# Tuning a minibinder against a bacterial TPP-binding protein

The target is a bacterial protein containing a thiamine pyrophosphate (TPP) enzyme TPP-binding domain; its sequence here may cover just one domain. The binding site is a largely nonpolar surface of helices and loops, dotted with charged residues.

Target sequence: MFKRNEGLESIHALIGRAPCLVTVGMAWVDWNRIRPGDGNLALKTLGSGSSIGLGLALALPDQKIVVLDGDGAVLMNLNGLATLGRLRPRNLIQIVFDNKMYECSGSVPTATAHGTNLVAMAKGAGIRNAVSVDTLAAFTETVQRAFAADGPHFIVAEVSPSTENVITYPRWLDDSDNRYRFMRYVEALEGRKLHEDAIDVKLSLNS

Starting minibinder, 81 residues: MAADILEALLFFIAQDPFMVGFFSAKSLKKIIRRLIDSGEISEESERRFRELIERLEKSDSSSAIYQVLQEIFDIIMEELQ

Predicted starting complex, target first:
């Protein structure tokens, strides 16, 4: 097995400027160290990655959308996999780092520590390109193929735990600035203004 | 197909109305095309969807995007009754 950081480092050039949805926790910390900037949207609700990734993929059909997730997070919303498998967004790449534990909750084992098979679940949900990899070389090659092919791609990376004595989030993780900075990043990427003006003009119910 | 699209859009937008801002005329036309091509909608709903496509070909304004999203929801809700 390899470390999550090694995997993320190996694929950062493949990801390039692609918008990333990143689960809060150590994946968020690790990825923001490797690719800092505004292209990372925090997934603050565990389990939302498949569903938010799907919605963003529908909204931005010309962009590759990358979801960086954990095994425990995916398990909290298996229904999201079912909808993903039925709608089949071609531009979605979901990467799940499976270390069989909830790292930020005292390293409590997840169901994958007890035989749960995420790839089999994704295939059962209708996701055709669902695979697991347990070497850094296989991981890098699999992500490379995913960027060259129509999705959705569901890639489970079997990784060893990475532990540090200090767990801190960047301050900008904790506020609405993350969402607005991400929107500006997507504006630049798409070469168009996003419709934030419509958000500022709230629809008033007939008062 | 229509129920799945409705679920996906509602989940995404329910996070924050801010999420509406990511849609464009292009992305909405693609979504509407999937609904038409699904074969799951009535001829009346298909006509209404084609009128939305024509509207999006003329405008990508914030007002047009928001109105079209709302009408997509309304048409799908009527089909699911």
């Amino acid at each position: 097995m390899f470390k999550r950081n090694e995997g993320l480092e190996s694929i950062h050039a493949l990801i390039g400027r692609a918008p990333c949805l990143v689960t809060v926790g150590m994946a968020w910390v690790d990825w923001n160290r490797i690719r800092p900037g505004d292209g990372n949207l925090a997934l603050k609700t565990l389990g939302s990655g498949s569903s938010i990734g799907l919605g963003l993929a529908l909204a931005l059909p010309d962009q590759k959308i990358v979801v960086l997730d954990g095994d425990g997070a995916v398990l909290m919303n298996l229904n999201g996999l079912a909808t993903l498998g039925r709608l089949r967004p071609r531009n979605l790449i979901q990467i799940v780092f499976d270390n069989k534990m909830y790292e930020c909750s005292g390293s409590v084992p997840t169901a994958t520590a007890h035989g749960t098979n995420l790839v089999a679940m994704a295939k059962g949900a209708g996701i055709r390109n669902a695979v697991s990899v347990d070497t850094l070389a296989a991981f890098t090659e699999t992500v490379q193929r995913a960027f060259a092919a129509d999705g959705p791609h569901f890639i489970v990376a079997e990784v060893s735990p990475s532990t540090e004595n200090v767990i801190t989030y960047p301050r900008w993780l904790d506020d609405s600035d993350n969402r607005y900075r991400f929107m500006r990043y997507v504006e630049a990427l798409e070469g168009r203004k996003l419709h934030e003006d419509a958000i500022d003009v709230k629809l008033s119910l007939n008062s | 197909m229509a129920a799945d699209i409705l679920e996906a859009l509602l989940f995404f937008i329910a996070q924050d109305p801010f999420m509406v801002g990511f849609f464009s005329a292009k992305s909405l036309k693609k979504i509407i095309r999937r609904l038409i091509d699904s074969g799951e909608i009535s001829e009346e709903s298909e006509r209404r969807f084609r009128e939305l496509i024509e509207r999006l070909e003329k405008s990508d304004s914030s007002s047009a995007i928001y109105q079209v999203l709302q009408e997509i929801f309304d048409i799908i809700m009527e089909e699911l009754q």

Initially, binder helix 1 lies against target I52, L54 and L87, helix 2 meets the region around target R179 and M183, and helix 3 rests by target P61. Every structure here is predicted, and each verdict on binding is computed from those structures rather than measured. Each design is compared with its parent, the best design so far.

## 1. R33E

What does reversing a charge in binder helix 3 with R33E do?

Result: The modelled interface is about as good as before, and the parent stays. Neither arginine nor glutamate keeps a contact with the target, which probably explains the indifference to charge. Elsewhere, binder S24 settles against target R192.

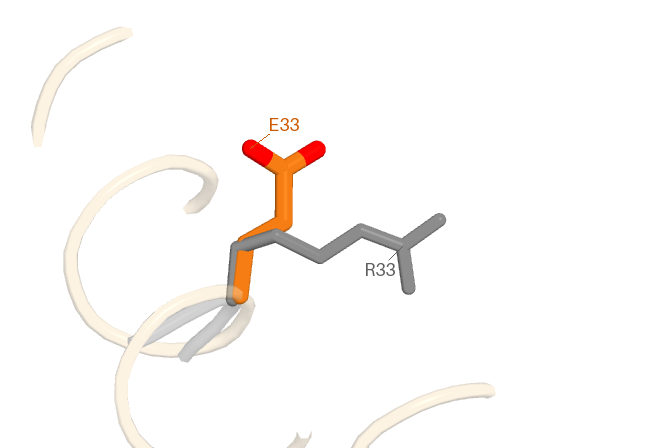
R33E, with no target residue near enough to draw; close-ups show the old side chain in gray, the new in orange and target residues in blue. Throughout, dashed lines are the polar contacts of just the one model drawn; the discussion ignores those that don't recur across predictions.

## 2. E7H

How does E7H, glutamate to histidine in helix 1, fare?

Result: Predicted affinity hardly moves, so E7 is retained. The glutamate hydrogen-bonds to target N79 and T83, whereas histidine finds no lasting partner. A backbone hydrogen bond between binder G21 and target H195 also disappears. These bonds may add little net benefit, since polar groups must give up water to form them.

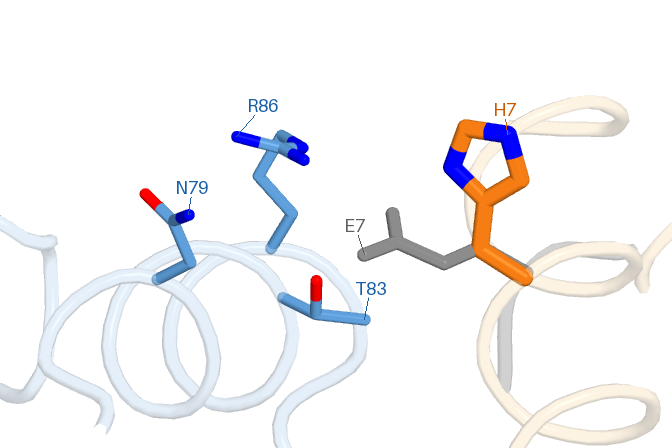
E7H beside target N79, T83 and R86.

## 3. F22K

What happens when F22K replaces an aromatic ring in helix 2 with lysine?

Result: The modelled interface deteriorates sharply, and the mutation is dropped. F22 nestles among target L56, L60, F182, M183, V186 and L194, while its backbone hydrogen-bonds to R192. The lysine variant cannot be placed reliably on the target. A likely reason is that this oily pocket loses its ring and is offered a charge that is costly to bury.

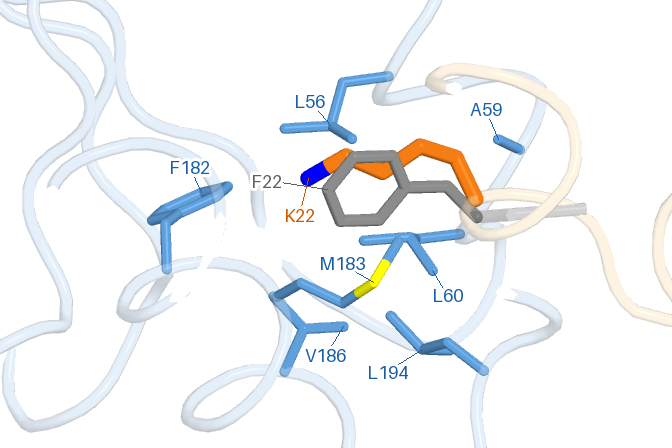
F22K overlaid on the parent's pose, among target L56, L60, F182, M183, V186 and L194.

## 4. D4M/F18K

What comes of D4M/F18K, placing methionine in helix 1 and lysine in helix 2?

Result: The pair is computed to be roughly neutral and is not kept. M4 still lies against target R86 and L87, but lacks aspartate's salt bridge to R86. K18 keeps phenylalanine's contacts with target R179 and I199, loses M183, and brings a positive charge close to that of R179. Binder L10 and M19 gain contacts with target L205 and R179, respectively, so gains may offset losses.

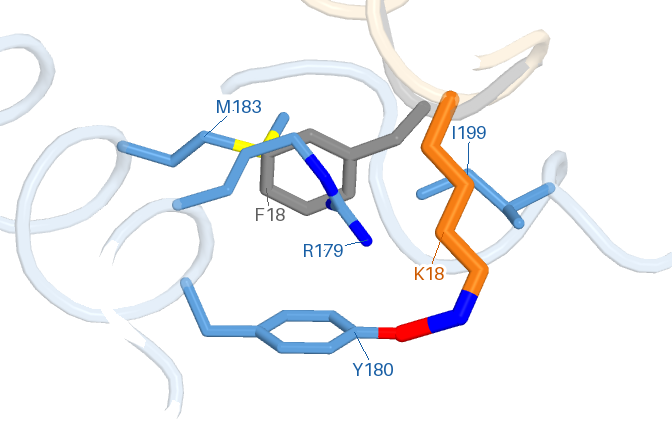
F18K with target R179, Y180, M183 and I199.

## 5. D4N

Does neutralizing that same helix 1 aspartate with D4N matter?

Result: Expected affinity stays about level, and the parent stands. Asparagine trades the salt bridge to target R86 for a hydrogen bond and still rests on R86 and L87. Binder E40 now pairs with R86, perhaps compensating. Binder F23 gains a backbone hydrogen bond to target R192 and binder M77 reaches target L205, while binder G21 loses its bond to target H195.

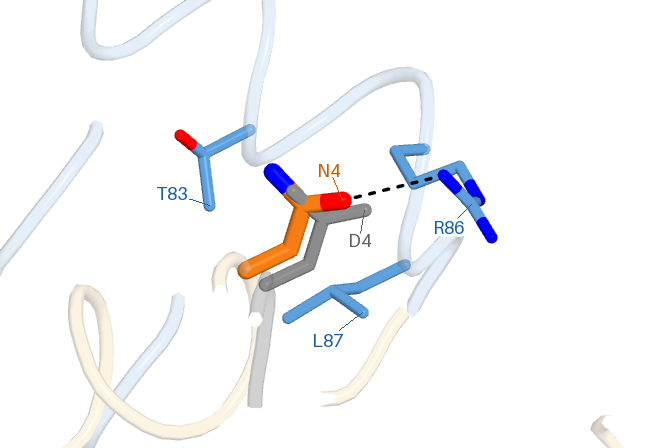
D4N near target T83, R86 and L87.

## 6. F23V

What does F23V, phenylalanine to valine in the loop after helix 2, bring?

Result: It is expected to reduce affinity greatly, so F23 stays. The ring leans on target A59, and with valine no dependable binding arrangement emerges. That modest contact hardly explains so large a loss; the ring may also brace the loop that positions neighboring binder F22.

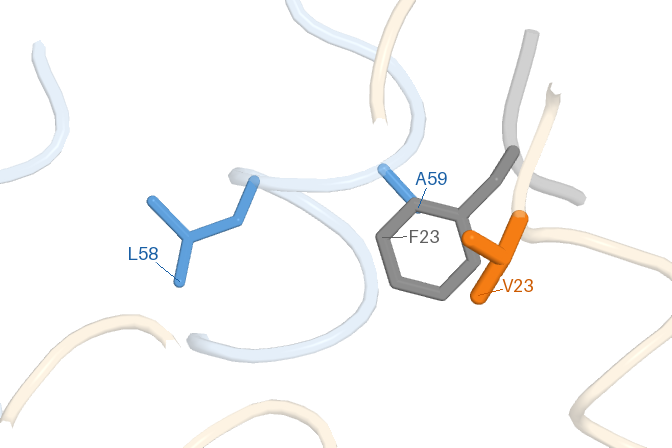
F23V next to target L58 and A59.

## 7. Y66Q

How does helix 5 respond to Y66Q, tyrosine to glutamine?

Result: The change is computed to make little difference and is set aside. Tyrosine has no persistent target contact in the parent, while glutamine touches target I199. An extra contact need not mean a better design.

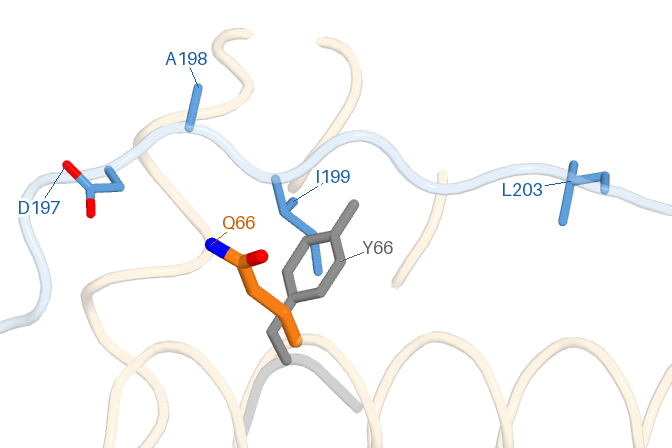
Y66Q with target D197, A198, I199 and L203.

## 8. M1W/S24Y

What if M1W/S24Y adds aromatic rings at the binder's N-terminus and in the loop before helix 3?

Result: The combination is computed to be strongly unfavorable, and neither mutation goes forward. In the parent, M1 only grazes target L87, as S24 does target R192. The variant has no trustworthy placement. Tyrosine might crowd the loop, but its effect cannot be separated from tryptophan's.

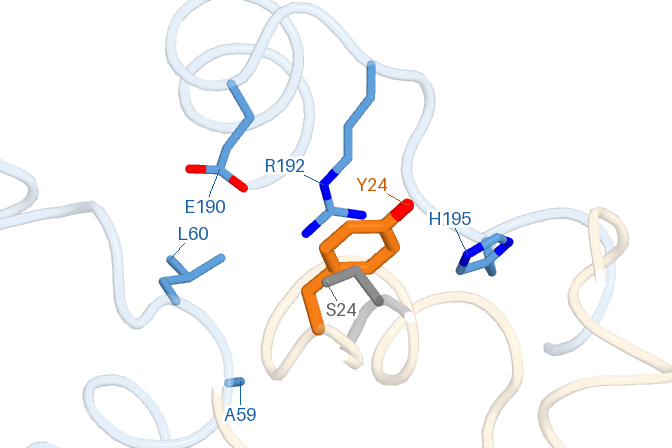
S24Y superimposed on the parent's pose, with target A59, L60, E190, R192 and H195.

## 9. V20A

What follows from trimming valine to alanine in helix 2 with V20A?

Result: The modelled interface improves, and this design becomes the parent. Valine has no regular target partner, alanine just brushes target I199, and binder Q15 loses contact with target I52. The contacts do not explain the gain. Alanine favors helices more than branched valine does, so it may steady helix 2.

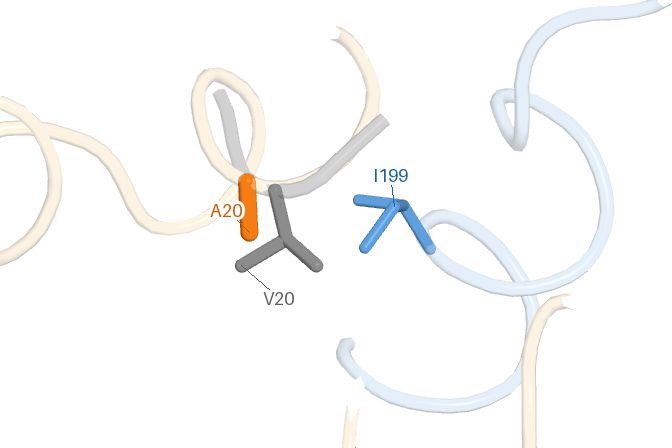
V20A beside target I199.

## 10. K30W

How does K30W, lysine to tryptophan in helix 3, turn out?

Result: The mutation is expected to reduce affinity and is discarded. Lysine lies against target P61, whereas tryptophan contacts L58 instead, and binder Q15 regains target I52. The bulky ring may fit this surface less well than a slender, flexible chain.

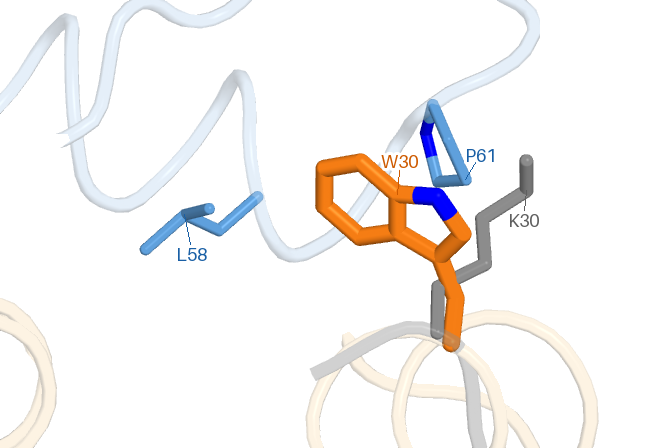
K30W with target L58 and P61.

## 11. E51R

Does E51R, a charge reversal in helix 4, shift the balance?

Result: Computed binding is essentially unchanged, leaving the parent in place. Neither glutamate nor arginine engages the target consistently, so the charge is probably too remote to matter.

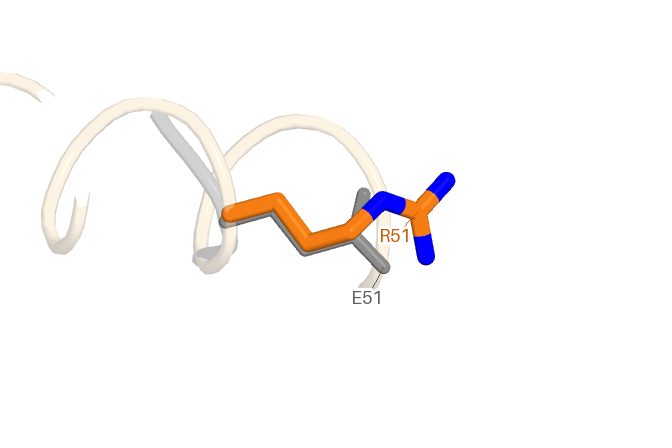
E51R, with no target residue within drawing distance.

## 12. K30Q

Back in helix 3, what does K30Q, lysine to glutamine, do?

Result: The modelled interface holds steady, and K30 remains. Glutamine preserves the contact with target P61, and binder Q70 picks up target S204. Together with design 10, this suggests that fitting against P61 matters more than carrying a positive charge.

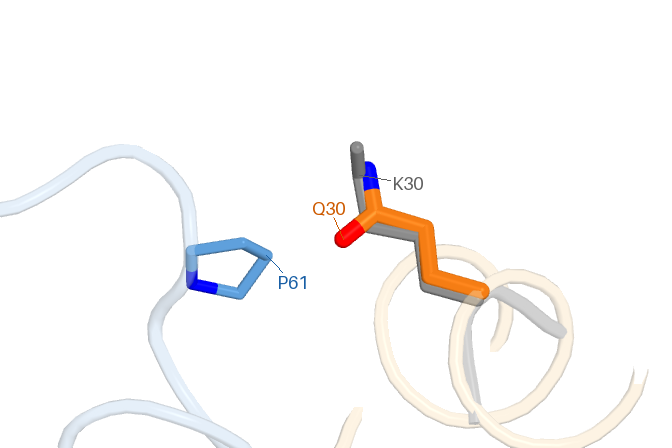
K30Q beside target P61.

## 13. S24A

What is the effect of S24A, which removes a hydroxyl from the loop before helix 3?

Result: This mutation is computed to be highly unfavorable, so serine stays. S24 only skims target R192, yet the alanine variant has no convincing bound position. Target contacts alone do not account for this. Serine may support the loop's shape, a role that neither alanine nor the tyrosine of design 8 would readily fill.

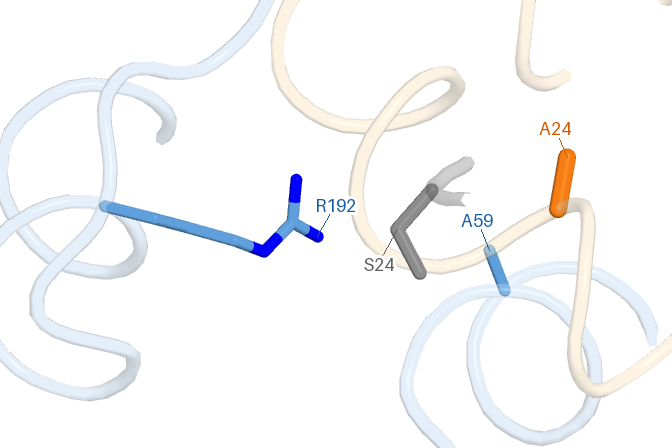
S24A laid over the parent's pose, near target A59 and R192.

## 14. F18R

What happens when F18R puts arginine in place of phenylalanine in helix 2?

Result: The swap is expected to enhance affinity, and it joins V20A in the parent. Phenylalanine contacts target R179, Y180, M183 and I199. Arginine keeps only R179, with their like charges close together, while binder M19 also comes to rest on R179. These contacts leave the gain unexplained, especially as M19 does the same in the neutral design 4. Lysine there is paired with D4M, preventing a clean comparison with arginine.

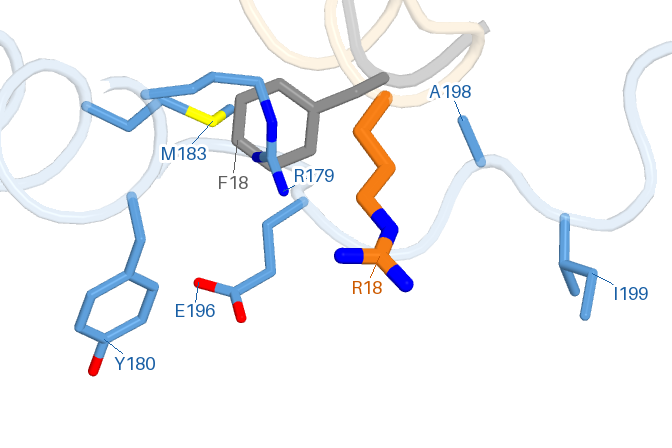
F18R with target residues including R179, Y180, M183 and I199.

## 15. P17L/D60Y

How does P17L/D60Y fare, with leucine at the start of helix 2 and tyrosine in the loop before helix 5?

Result: The modelled interface deteriorates severely, and the parent is retained. Leucine turns proline's glancing touch on target A198 into fuller packing, tyrosine loses aspartate's faint contact with target H195, and binder S24 meets target R192. Such small shifts do not explain the drop. Proline and aspartate often help start helices, so local structure may suffer, though either mutation could be responsible.

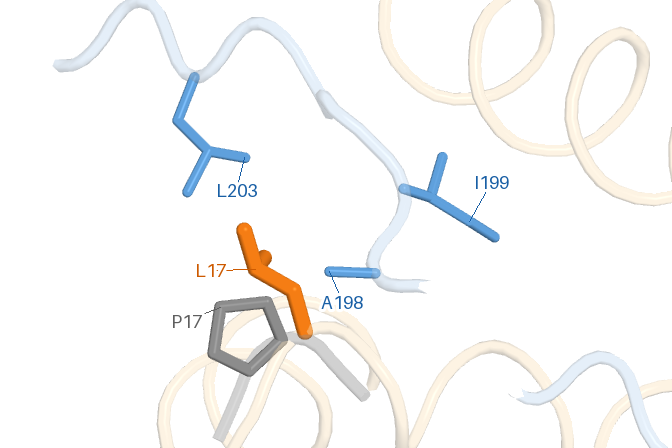
P17L near target A198, I199 and L203.

## 16. M19F/S62P

What does M19F/S62P do, with phenylalanine in helix 2 and proline in helix 5?

Result: The pair is computed to be favorable, and both mutations are kept. Where methionine meets only target R179, F19 also reaches L41 and M183. P62 stays against target H195 without serine's hydrogen bond, and binder I65 leaves H195.

Meanwhile, binder R18 gains target M183 and no longer holds its charge near R179. Binder Q15 forms a backbone hydrogen bond with target R179, and binder K26 lies against target D62. Broader nonpolar packing and reduced repulsion plausibly help, but neither mutation can be credited alone.

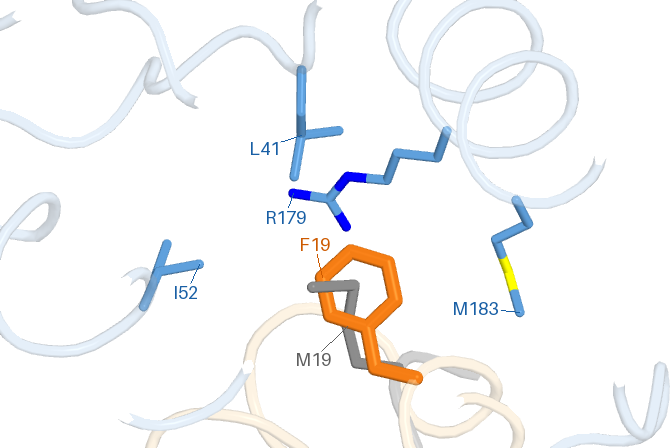
M19F with target L41, I52, R179 and M183.

## The final design

The best design overall carries F18R/M19F/V20A/S62P, and its confidently modelled interface improves greatly on that of the starting binder.

Final sequence: MAADILEALLFFIAQDPRFAGFFSAKSLKKIIRRLIDSGEISEESERRFRELIERLEKSDSPSAIYQVLQEIFDIIMEELQ

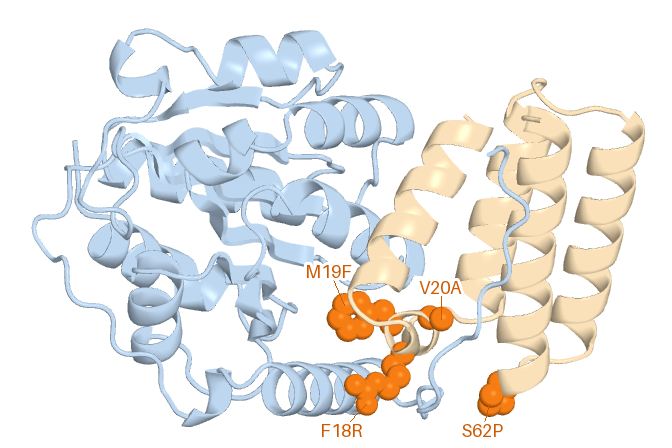
The final complex, with the target pale blue, the binder pale orange and side chains that differ from the start as orange spheres.

## What this target wants

The predictions favor a nonpolar core, with binder F22 in the pocket lined by target L56, L60, F182, M183, V186 and L194, supported by phenylalanine at binder position 23 and serine at 24. Binder F11 and F12 cover target I52, and binder D16 and K26 form salt bridges with target R179 and D62, although no design tests these positions.

In helix 2, the models prefer arginine at 18 and alanine at 20, plus phenylalanine at 19 when paired with proline at 62 in helix 5. Position 30 suits a flexible lysine or glutamine against target P61. Binder positions 4, 7, 33, 51 and 66 tolerate the substitutions tried.

The predictions argue against lysine at 22, valine at 23, alanine at 24, tryptophan at 30, and the pairs M1W/S24Y and P17L/D60Y. Above all, they favor keeping binder residues 22 to 24 intact, even where their contact with the target looks slight.